A minibinder against a putative sea cucumber lipid-transfer protein

The site posed a problem of mixed chemistry: a binder had to cover aromatic rings and methionines while accommodating the side-chain amides and backbone groups beside them. The target was the putative non-specific lipid-transfer protein of Stichopus japonicus, possibly a single domain of it.

Target sequence: MADQRSKTVTDLVRITKGFSSHQRQQLHIESVPTSSESFQCEPHFKLIEDQLKQEGAKYVAKVKAIYAFNVTHGPEGRTERWVVDVKNGNGSVQKGSKVKADCNFTVKDVDLVAIITGKLQAQAAYFGGKLKVKGNMGVAMKLPQIIPKHPKAKL

Starting design, 87 residues: DDLENRVLKEIFKYAKKLLKELRKAKKKGKSNKALIKITEKWAKKIEKVLQKNAKKLPEETLEQAEQFFLNALKYVDKKFLGGSLNQ

Modelled complex:
Amino acid sequence: MADQRSKTVTDLVRITKGFSSHQRQQLHIESVPTSSESFQCEPHFKLIEDQLKQEGAKYVAKVKAIYAFNVTHGPEGRTERWVVDVKNGNGSVQKGSKVKADCNFTVKDVDLVAIITGKLQAQAAYFGGKLKVKGNMGVAMKLPQIIPKHPKAKL
Amino acid sequence: DDLENRVLKEIFKYAKKLLKELRKAKKKGKSNKALIKITEKWAKKIEKVLQKNAKKLPEETLEQAEQFFLNALKYVDKKFLGGSLNQ
């Protein structure tokens, strides 16, 4: 059982420095052409779908939730919805689905890509208003568990 | 799981109130010392929620909540306090 010894802001900063260890080297593999005809996030949802096809039972056992991503400011300013089901079967990803989700995110296309690739921390996006979250907050915090593993951006 | 969600929602609520009060204080030109006091007030509230529930939460959930709290303080420090917390 881990107790946090944070009575003051100073104590909290000390704990933060204890957590700020070196990160492993980052690798960026994705080379995706930017197109005005497609959402930049689309290849990333395909990667999540592929991950679920290979290891979906593992993720479903851990998460047991349905996420919706209402992605705004796509091509021609369009909004599109992706539903990532990590609750039923081995999981799935469906573009355009109207299925009710346990947790709904609203975010710009470019900001979602920044979050997925580690360039923008999800919590910073939430605090700054770039990521809107409605629904089950515990489910929202499990989101990093379904993002494809990747080297994080260097700190 | 209902407890986990309630605790996380309460922590999110306090973090939002912290940010709202800091934005208001900064718009009014309050000193850095005043902004630190506001941060300490809400940080203590979040800490109490974690302490009251630490034994009742799965360790993974407690670690997630602690990391959220630390990241909130990093954001506040960078955005409002000019790095004063990172001495």
């Amino acid at each position: 059982m881990a107790d946090q010894r944070s009575k003051t802001v100073t104590d909290l900063v000390r704990i933060t420095k204890g957590f700020s260890s070196h990160q492993r080297q980052q690798l960026h593999i994705e080379s995706v052409p930017t197109s005005s005809e497609s959402f930049q996030c689309e290849p990333h949802f395909k990667l999540i779908e592929d991950q679920l096809k290979q290891e979906g039972a593992k993720y479903v056992a851990k998460v047991k939730a349905i996420y919706a991503f209402n992605v705004t400011h796509g091509p021609e300013g369009r909004t599109e919805r992706w539903v990532v089901d990590v609750k039923n079967g081995n999981g799935s990803v469906q573009k355009g689905s109207k299925v009710k989700a346990d947790c709904n995110f609203t975010v710009k296309d470019v900001d979602l890509v920044a979050i997925i690739t580690g360039k923008l921390q999800a919590q910073a996006a939430y605090f700054g208003g770039k990521l809107k979250v409605k629904g089950n907050m515990g489910v929202a915090m499990k989101l990093p568990q379904i993002i494809p593993k990747h080297p994080k951006a260097k700190l | 799981d209902d407890l986990e969600n309630r605790v996380l929602k309460e922590i999110f609520k306090y973090a939002k109130k912290l940010l709202k009060e800091l934005r208001k204080a900064k718009k009014k030109g309050k000193s850095n010392k005043a902004l630190i006091k506001i941060t300490e007030k809400w940080a203590k509230k979040i800490e109490k929620v974690l302490q009251k529930n630490a034994k009742k939460l799965p360790e993974e959930t407690l670690e997630q909540a602690e990391q959220f709290f630390l990241n909130a303080l990093k954001y506040v420090d960078k955005k409002f306090l000019g790095g004063s917390l990172n001495q």

Helices 1 and 3 of the binder faced a patch around the target's Tyr126, Phe127, Met137 and Met141, and each trial edited the running best. All structures and effects on binding came from a prediction model and its assessment of the interface; none was measured.

Trial 1. Asn5→Gln lengthened a residue in binder helix 1 that hydrogen-bonded to the backbone of target Met137. Predicted binding was reduced, and the starting design stayed. The variant could not be placed reliably on the target, so it is only a guess that the longer amide missed that bond.

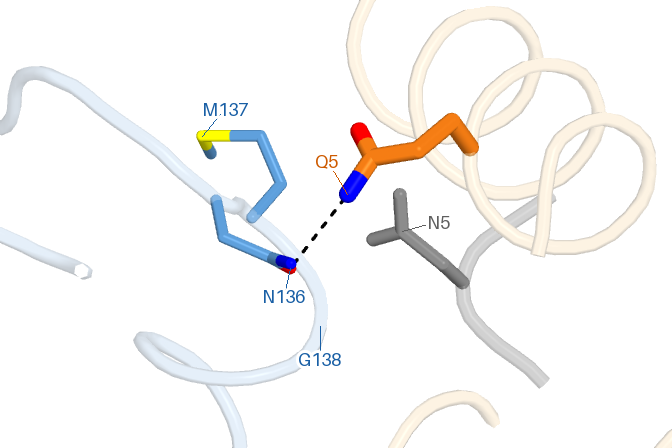
Asn5→Gln near target Asn136, Met137 and Gly138; close-ups show the old side chain in gray, the new in orange and target residues in blue. These views use one predicted model apiece and draw its polar contacts as dashes; the text goes by what most predictions agree on, which may be fewer bonds.

Trial 2. Glu47→Leu removed a charge from binder helix 2, at a position with no consistent target contact. The variant was inferior by the score and was dropped. Its placement was uncertain, leaving no dependable contacts to explain the result.

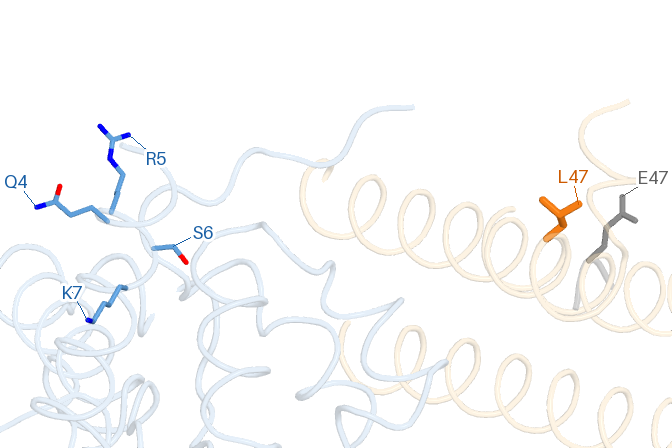
Glu47→Leu, with target Gln4, Arg5, Ser6 and Lys7.

Trial 3. Ala72→Leu enlarged a small side chain in binder helix 3 that rested against target Phe127. The modelled interaction got far stronger, and this became the running best. Leu72 met the same ring, while binder Asn5 gained contact with target Asn136 and binder Asn71 stopped packing against target Gln123. Leucine probably covered aromatic surface that a methyl group had left open.

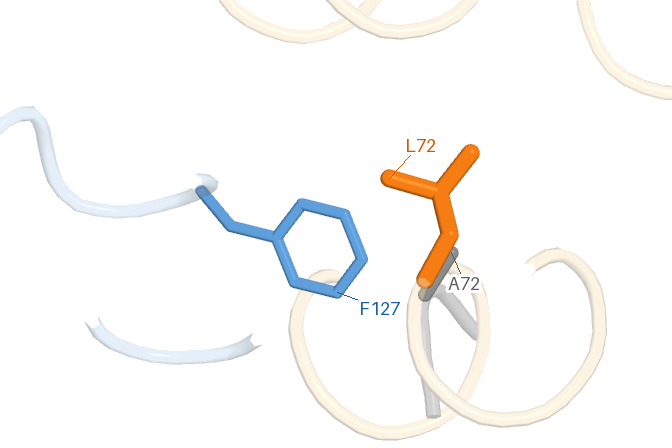
Ala72→Leu beside target Phe127.

Trial 4. Leu19→Glu put an acid in place of a helix 1 leucine that also lay against target Phe127. The edit was expected to hurt and was not kept. Glu19 still touched the ring, but the binder shifted. Its Glu4 and Glu60 formed salt bridges to target Lys142 and Lys62, respectively, while its Asn5 and Leu8 lost their hold on target Met137. The new ion pairs apparently did not repay those losses and the cost of a charge against a nonpolar ring.

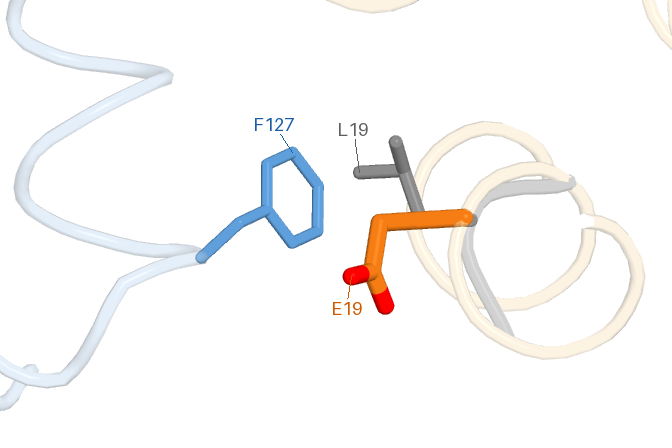
Leu19→Glu beside target Phe127, with the old binder superimposed on the new pose.

Trial 5. Leu8→Phe introduced a ring where binder helix 1 touched target Met137 and Met141. Predicted binding improved, and the edit was carried forward. Phe8 kept both methionines and reached target Gly138, although binder Gln64 and Phe68 eased away from target Met141 and Tyr126, respectively. Glycine leaves the backbone accessible, and a flat ring plausibly covered it better.

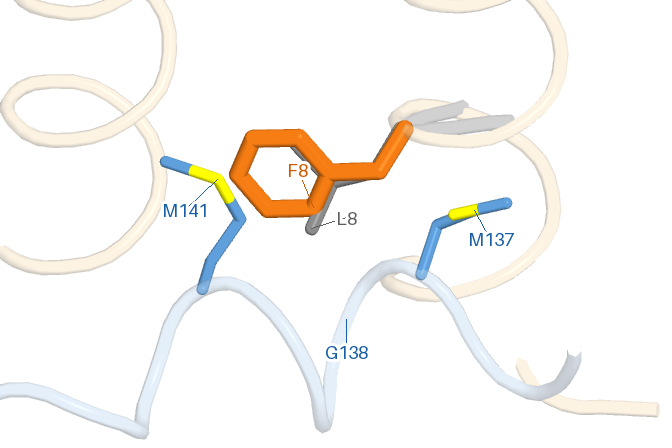
Leu8→Phe with target Met137, Gly138 and Met141, the old binder overlaid on the new pose.

Trial 6. Tyr75→Trp enlarged a helix 3 aromatic lying across target Ala124, Phe127 and Gly128. Predicted binding was essentially unchanged, so tyrosine stayed. The pose moved and binder Asn71 reached target Phe127, but tryptophan touched the same residues as before, suggesting that its larger ring found little more to cover.

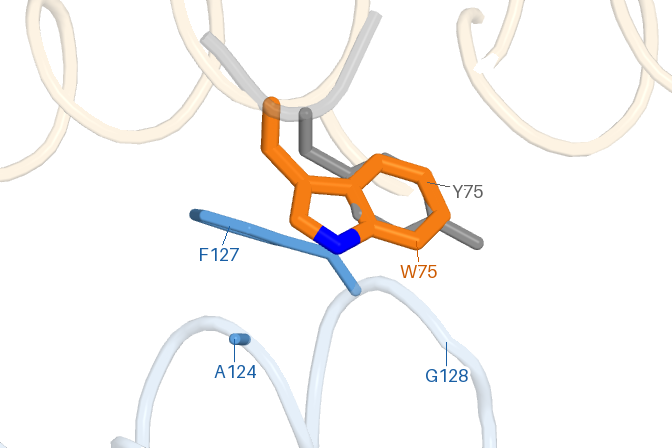
Tyr75→Trp against target Ala124, Phe127 and Gly128.

Trial 7. Phe8→Tyr added a hydroxyl to the binder ring covering target Met137, Gly138 and Met141. The modelled interaction got weaker, and phenylalanine was retained. Tyr8 had the same neighbours in a shifted pose, and binder Gln64 now touched target Met141 and hydrogen-bonded to its backbone. The hydroxyl may have been costly to strip of water in such nonpolar surroundings.

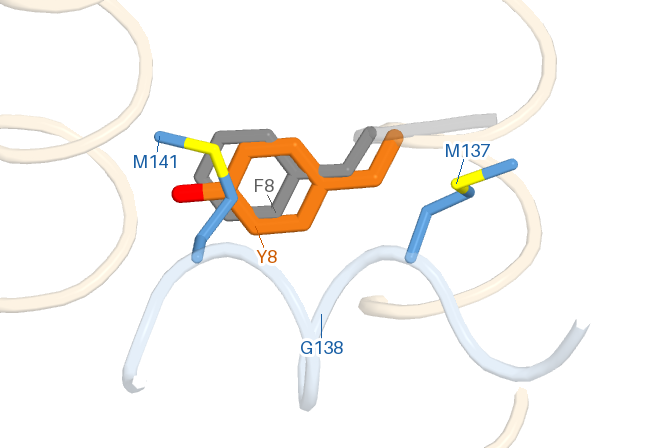
Phe8→Tyr among target Met137, Gly138 and Met141.

Trial 8. Lys56→Arg exchanged basic residues at a helix 2 position that made no lasting contact with the target. The two designs were about level by the score, and the running best stood. Although the pose shifted, arginine likewise found no partner, which probably explains the indifference.

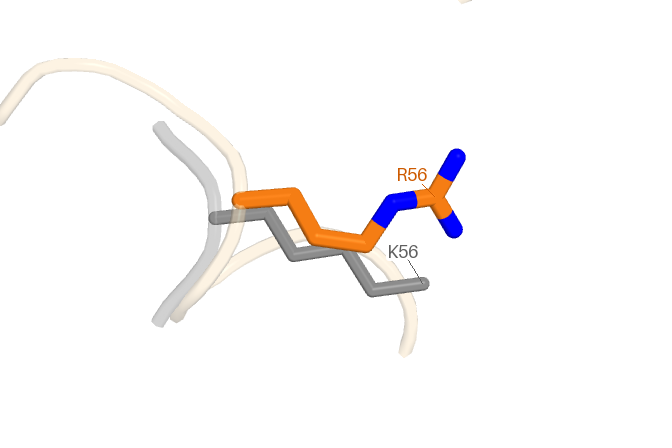
Lys56→Arg, with no target residue near enough to draw.

Trial 9. Leu19→Phe placed an aromatic ring where the binder's leucine met target Phe127. Predicted binding was sharply reduced, and the edit was discarded. Phe19 kept that contact and binder Glu4 paired with target Lys142, but binder Arg23 lost its hydrogen bond to the Phe127 backbone. Taken with trial 4, this suggested that both leucine's shape and its nonpolar character mattered.

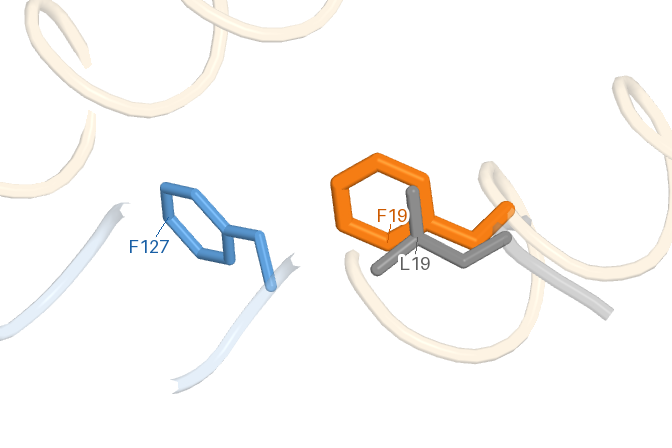
Leu19→Phe next to target Phe127.

Trial 10. Asn5→Gln and Phe68→Val were made together. Binder Asn5 had touched target Asn136 and bonded to the Met137 backbone, while Phe68 in helix 3 spanned target Gln123, Phe127 and Met141. The pair was far inferior by the score and was dropped. Gln5 traded the backbone bond for one to Asn136, Val68 fell short of Phe127, and binder Lys9 left Met137. Binder Phe12 picked up Phe127, seemingly without making up the deficit. Either edit could have contributed.

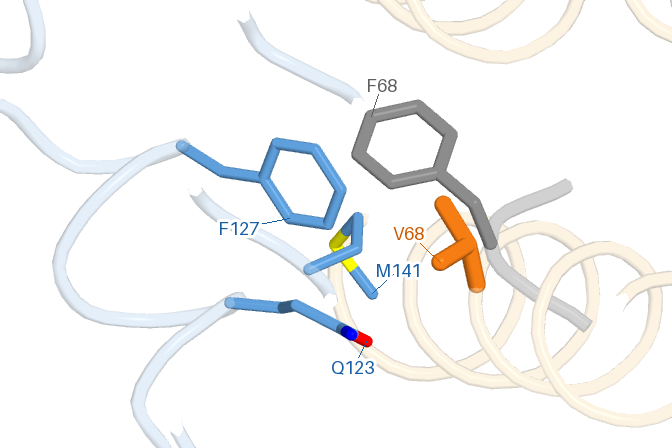
Phe68→Val with target Gln123, Phe127 and Met141.

Trial 11. Gln51→Met made a helix 2 residue less polar, at a position without a regular target partner. It was expected to hurt, so glutamine remained. Met51 made no stable contact either, and binder Tyr75 slipped off target Ala124, an indirect change that did not clearly explain the result.

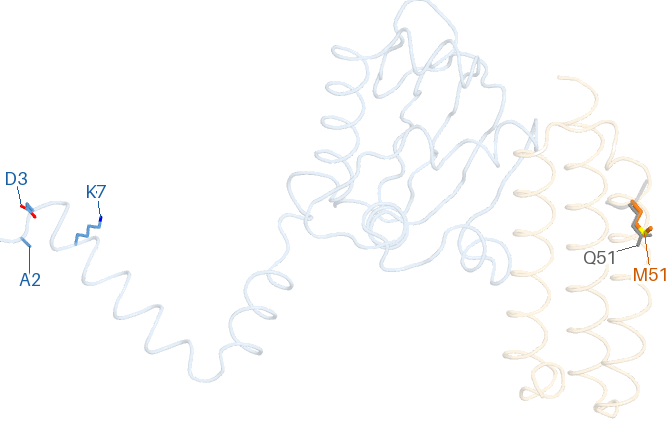
Gln51→Met, with target Ala2, Asp3 and Lys7.

Trial 12. Lys9→Arg altered a helix 1 side chain that lay along target Met137. Predicted binding stayed about the same, and the edit was not adopted. Arg9 gave up that packing for a hydrogen bond to the backbone of target Gly135, perhaps an even exchange.

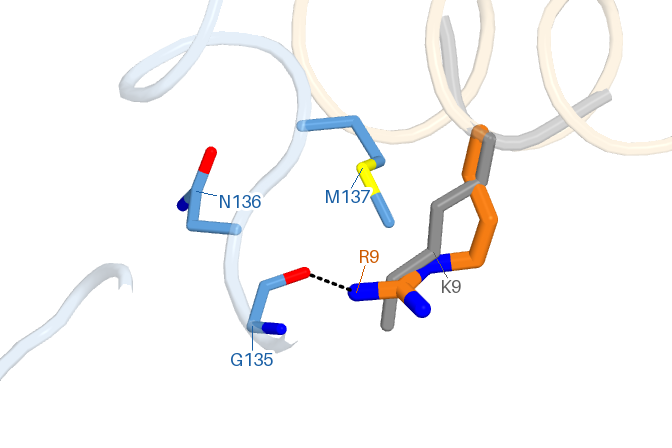
Lys9→Arg near target Gly135, Asn136 and Met137.

Trial 13. Lys16→Asn and Gln64→Met changed residues in binder helices 1 and 3. Lys16 had only grazed target Tyr126, and Gln64 had lightly brushed target Met141 and Gln145. The modelled interaction got stronger, and both edits entered the running best. In an adjusted pose, Asn16 hydrogen-bonded to Tyr126 and Met64 settled against Met141. An amide suits a tyrosine hydroxyl, and a flexible nonpolar chain suits methionine, so either or both may have helped.

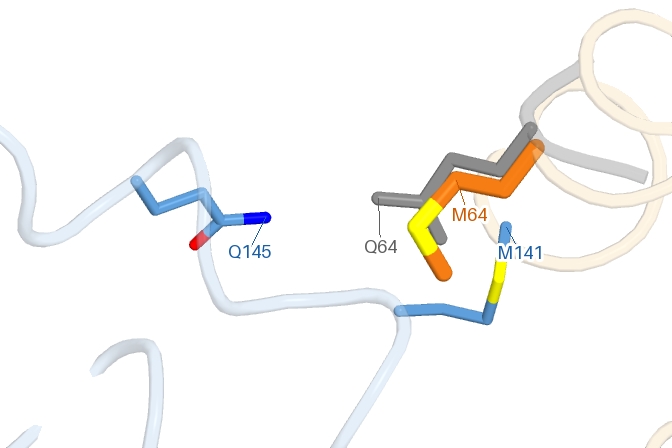
Gln64→Met beside target Met141 and Gln145.

Trial 14. Asp2→Thr, Phe12→Tyr and Phe68→Met came as a set. Binder Asp2 had no persistent contact, Phe12 touched target Tyr126, Met137 and Met141, and Phe68 touched target Gln123, Phe127 and Met141. The set was inferior by the score and was not kept. The binder shifted, yet Tyr12 and Met68 retained those partners, Tyr12 added Phe127, and Thr2 stayed free. The contacts did not explain the decline, though a buried hydroxyl or the loss of a rigid ring might.

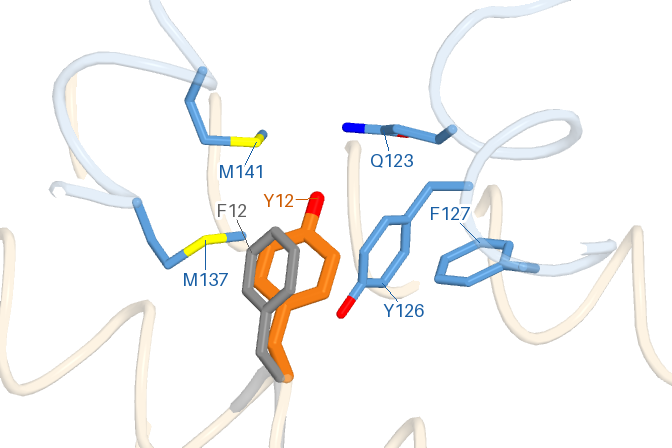
Phe12→Tyr with target Gln123, Tyr126, Phe127, Met137 and Met141, the old binder overlaid on the new pose.

Trial 15. Tyr75→Leu replaced the binder ring then resting on target Ala124 and Phe127. This reduced predicted binding, and tyrosine stayed. Leu75 reached only Phe127. As the pose shifted, binder Arg23 and Asn71 lost their hydrogen bonds to target Phe127 and Gln123, respectively, while binder Glu4, Ala15 and Phe68 gained contacts. A broad ring may have been needed to seat this end of the interface.

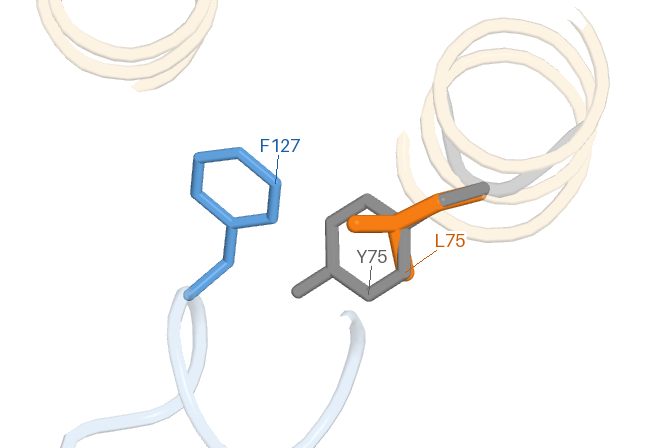
Tyr75→Leu beside target Phe127, with the old binder superimposed on the new pose.

Trial 16. Lys9→Tyr was combined with Tyr75→Leu. Binder Lys9 had lain against target Met137, and Tyr75 against target Ala124 and Phe127. The modelled interaction got much weaker, and neither edit was retained. Tyr9 scarcely reached Met137, Leu75 again missed Ala124, and the shifted binder lost Asn71's bond to target Gln123. The drop exceeded that for Leu75 alone, suggesting an added cost from Tyr9, perhaps through poorer packing.

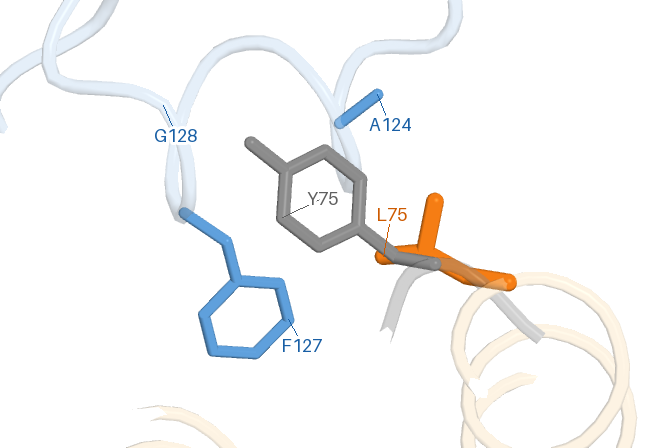
Tyr75→Leu with target Ala124, Phe127 and Gly128.

Trial 17. Asn5→Asp, Leu35→Lys and Tyr75→Trp were applied together. Binder Asn5 had touched target Asn136 and bonded to the Met137 backbone, Leu35 in helix 2 had no regular partner, and Tyr75 covered target Ala124 and Phe127. The combination was superior by the score and became the running best. Asp5 preserved asparagine's contacts, Lys35 stayed off the interface, and Trp75 added target Gly128. Aspartate might accept a backbone hydrogen bond more strongly, but no edit could be credited alone, and Trp75 had been neutral in an earlier design.

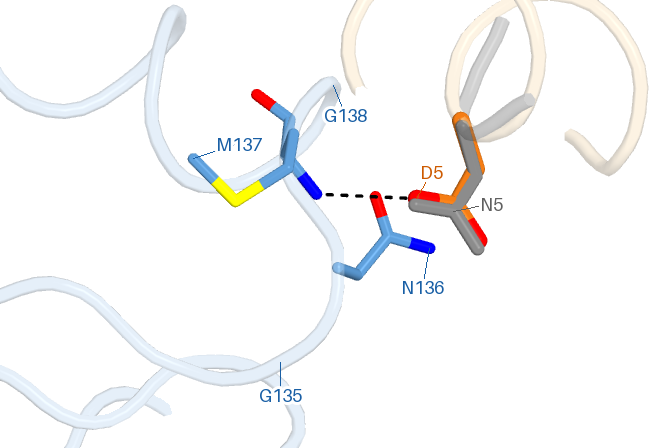
Asn5→Asp near target Gly135, Asn136, Met137 and Gly138.

The best design overall came from trial 17 and carried Asn5→Asp, Leu8→Phe, Lys16→Asn, Leu35→Lys, Gln64→Met, Ala72→Leu and Tyr75→Trp. Its predicted binding was greatly improved over the start, and its interface was modelled with confidence.

Final design: DDLEDRVFKEIFKYANKLLKELRKAKKKGKSNKAKIKITEKWAKKIEKVLQKNAKKLPEETLEMAEQFFLNLLKWVDKKFLGGSLNQ

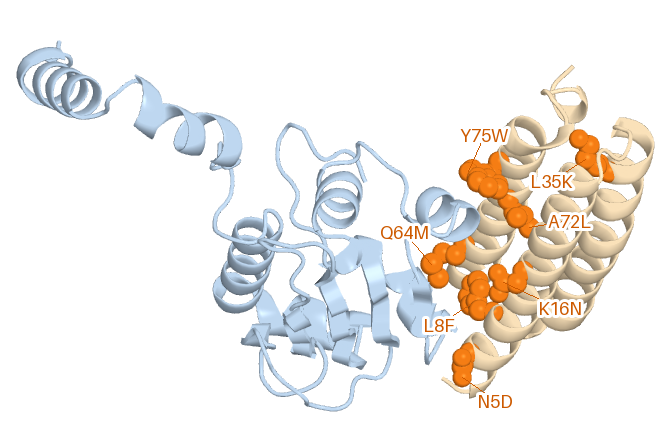
The whole final complex, with the target in pale blue, the binder in pale orange and side chains that differ from the start as orange spheres.

The predictions favored a binder that surrounded target Phe127 with well-fitted nonpolar side chains: leucine at binder positions 19 and 72, phenylalanine at 68, and tyrosine or tryptophan at 75. Leu72 gave the largest computed gain. Over target Met137 and Met141, they favored phenylalanine at binder positions 8 and 12 and methionine at 64, with lysine or arginine nearby at 9. The preferences at 12, 64 and 68 rested only on combined edits.

Around this core, the favored design used short polar side chains at binder positions 5, 16 and 71 to hydrogen-bond with the target's Met137 backbone, Tyr126 and Gln123, respectively, while binder Arg23 held the Phe127 backbone.

The predictions argued against glutamate or phenylalanine at binder position 19, a ring hydroxyl at 8, glutamine at 5, leucine at 75 and probably tyrosine at 9. They also disfavored the nonpolar replacements at 47 and 51, for unclear reasons. A new salt bridge to target Lys142 appeared only in designs with reduced predicted binding, so it seemed a poor substitute for a close fit around the target's Phe127 and methionines.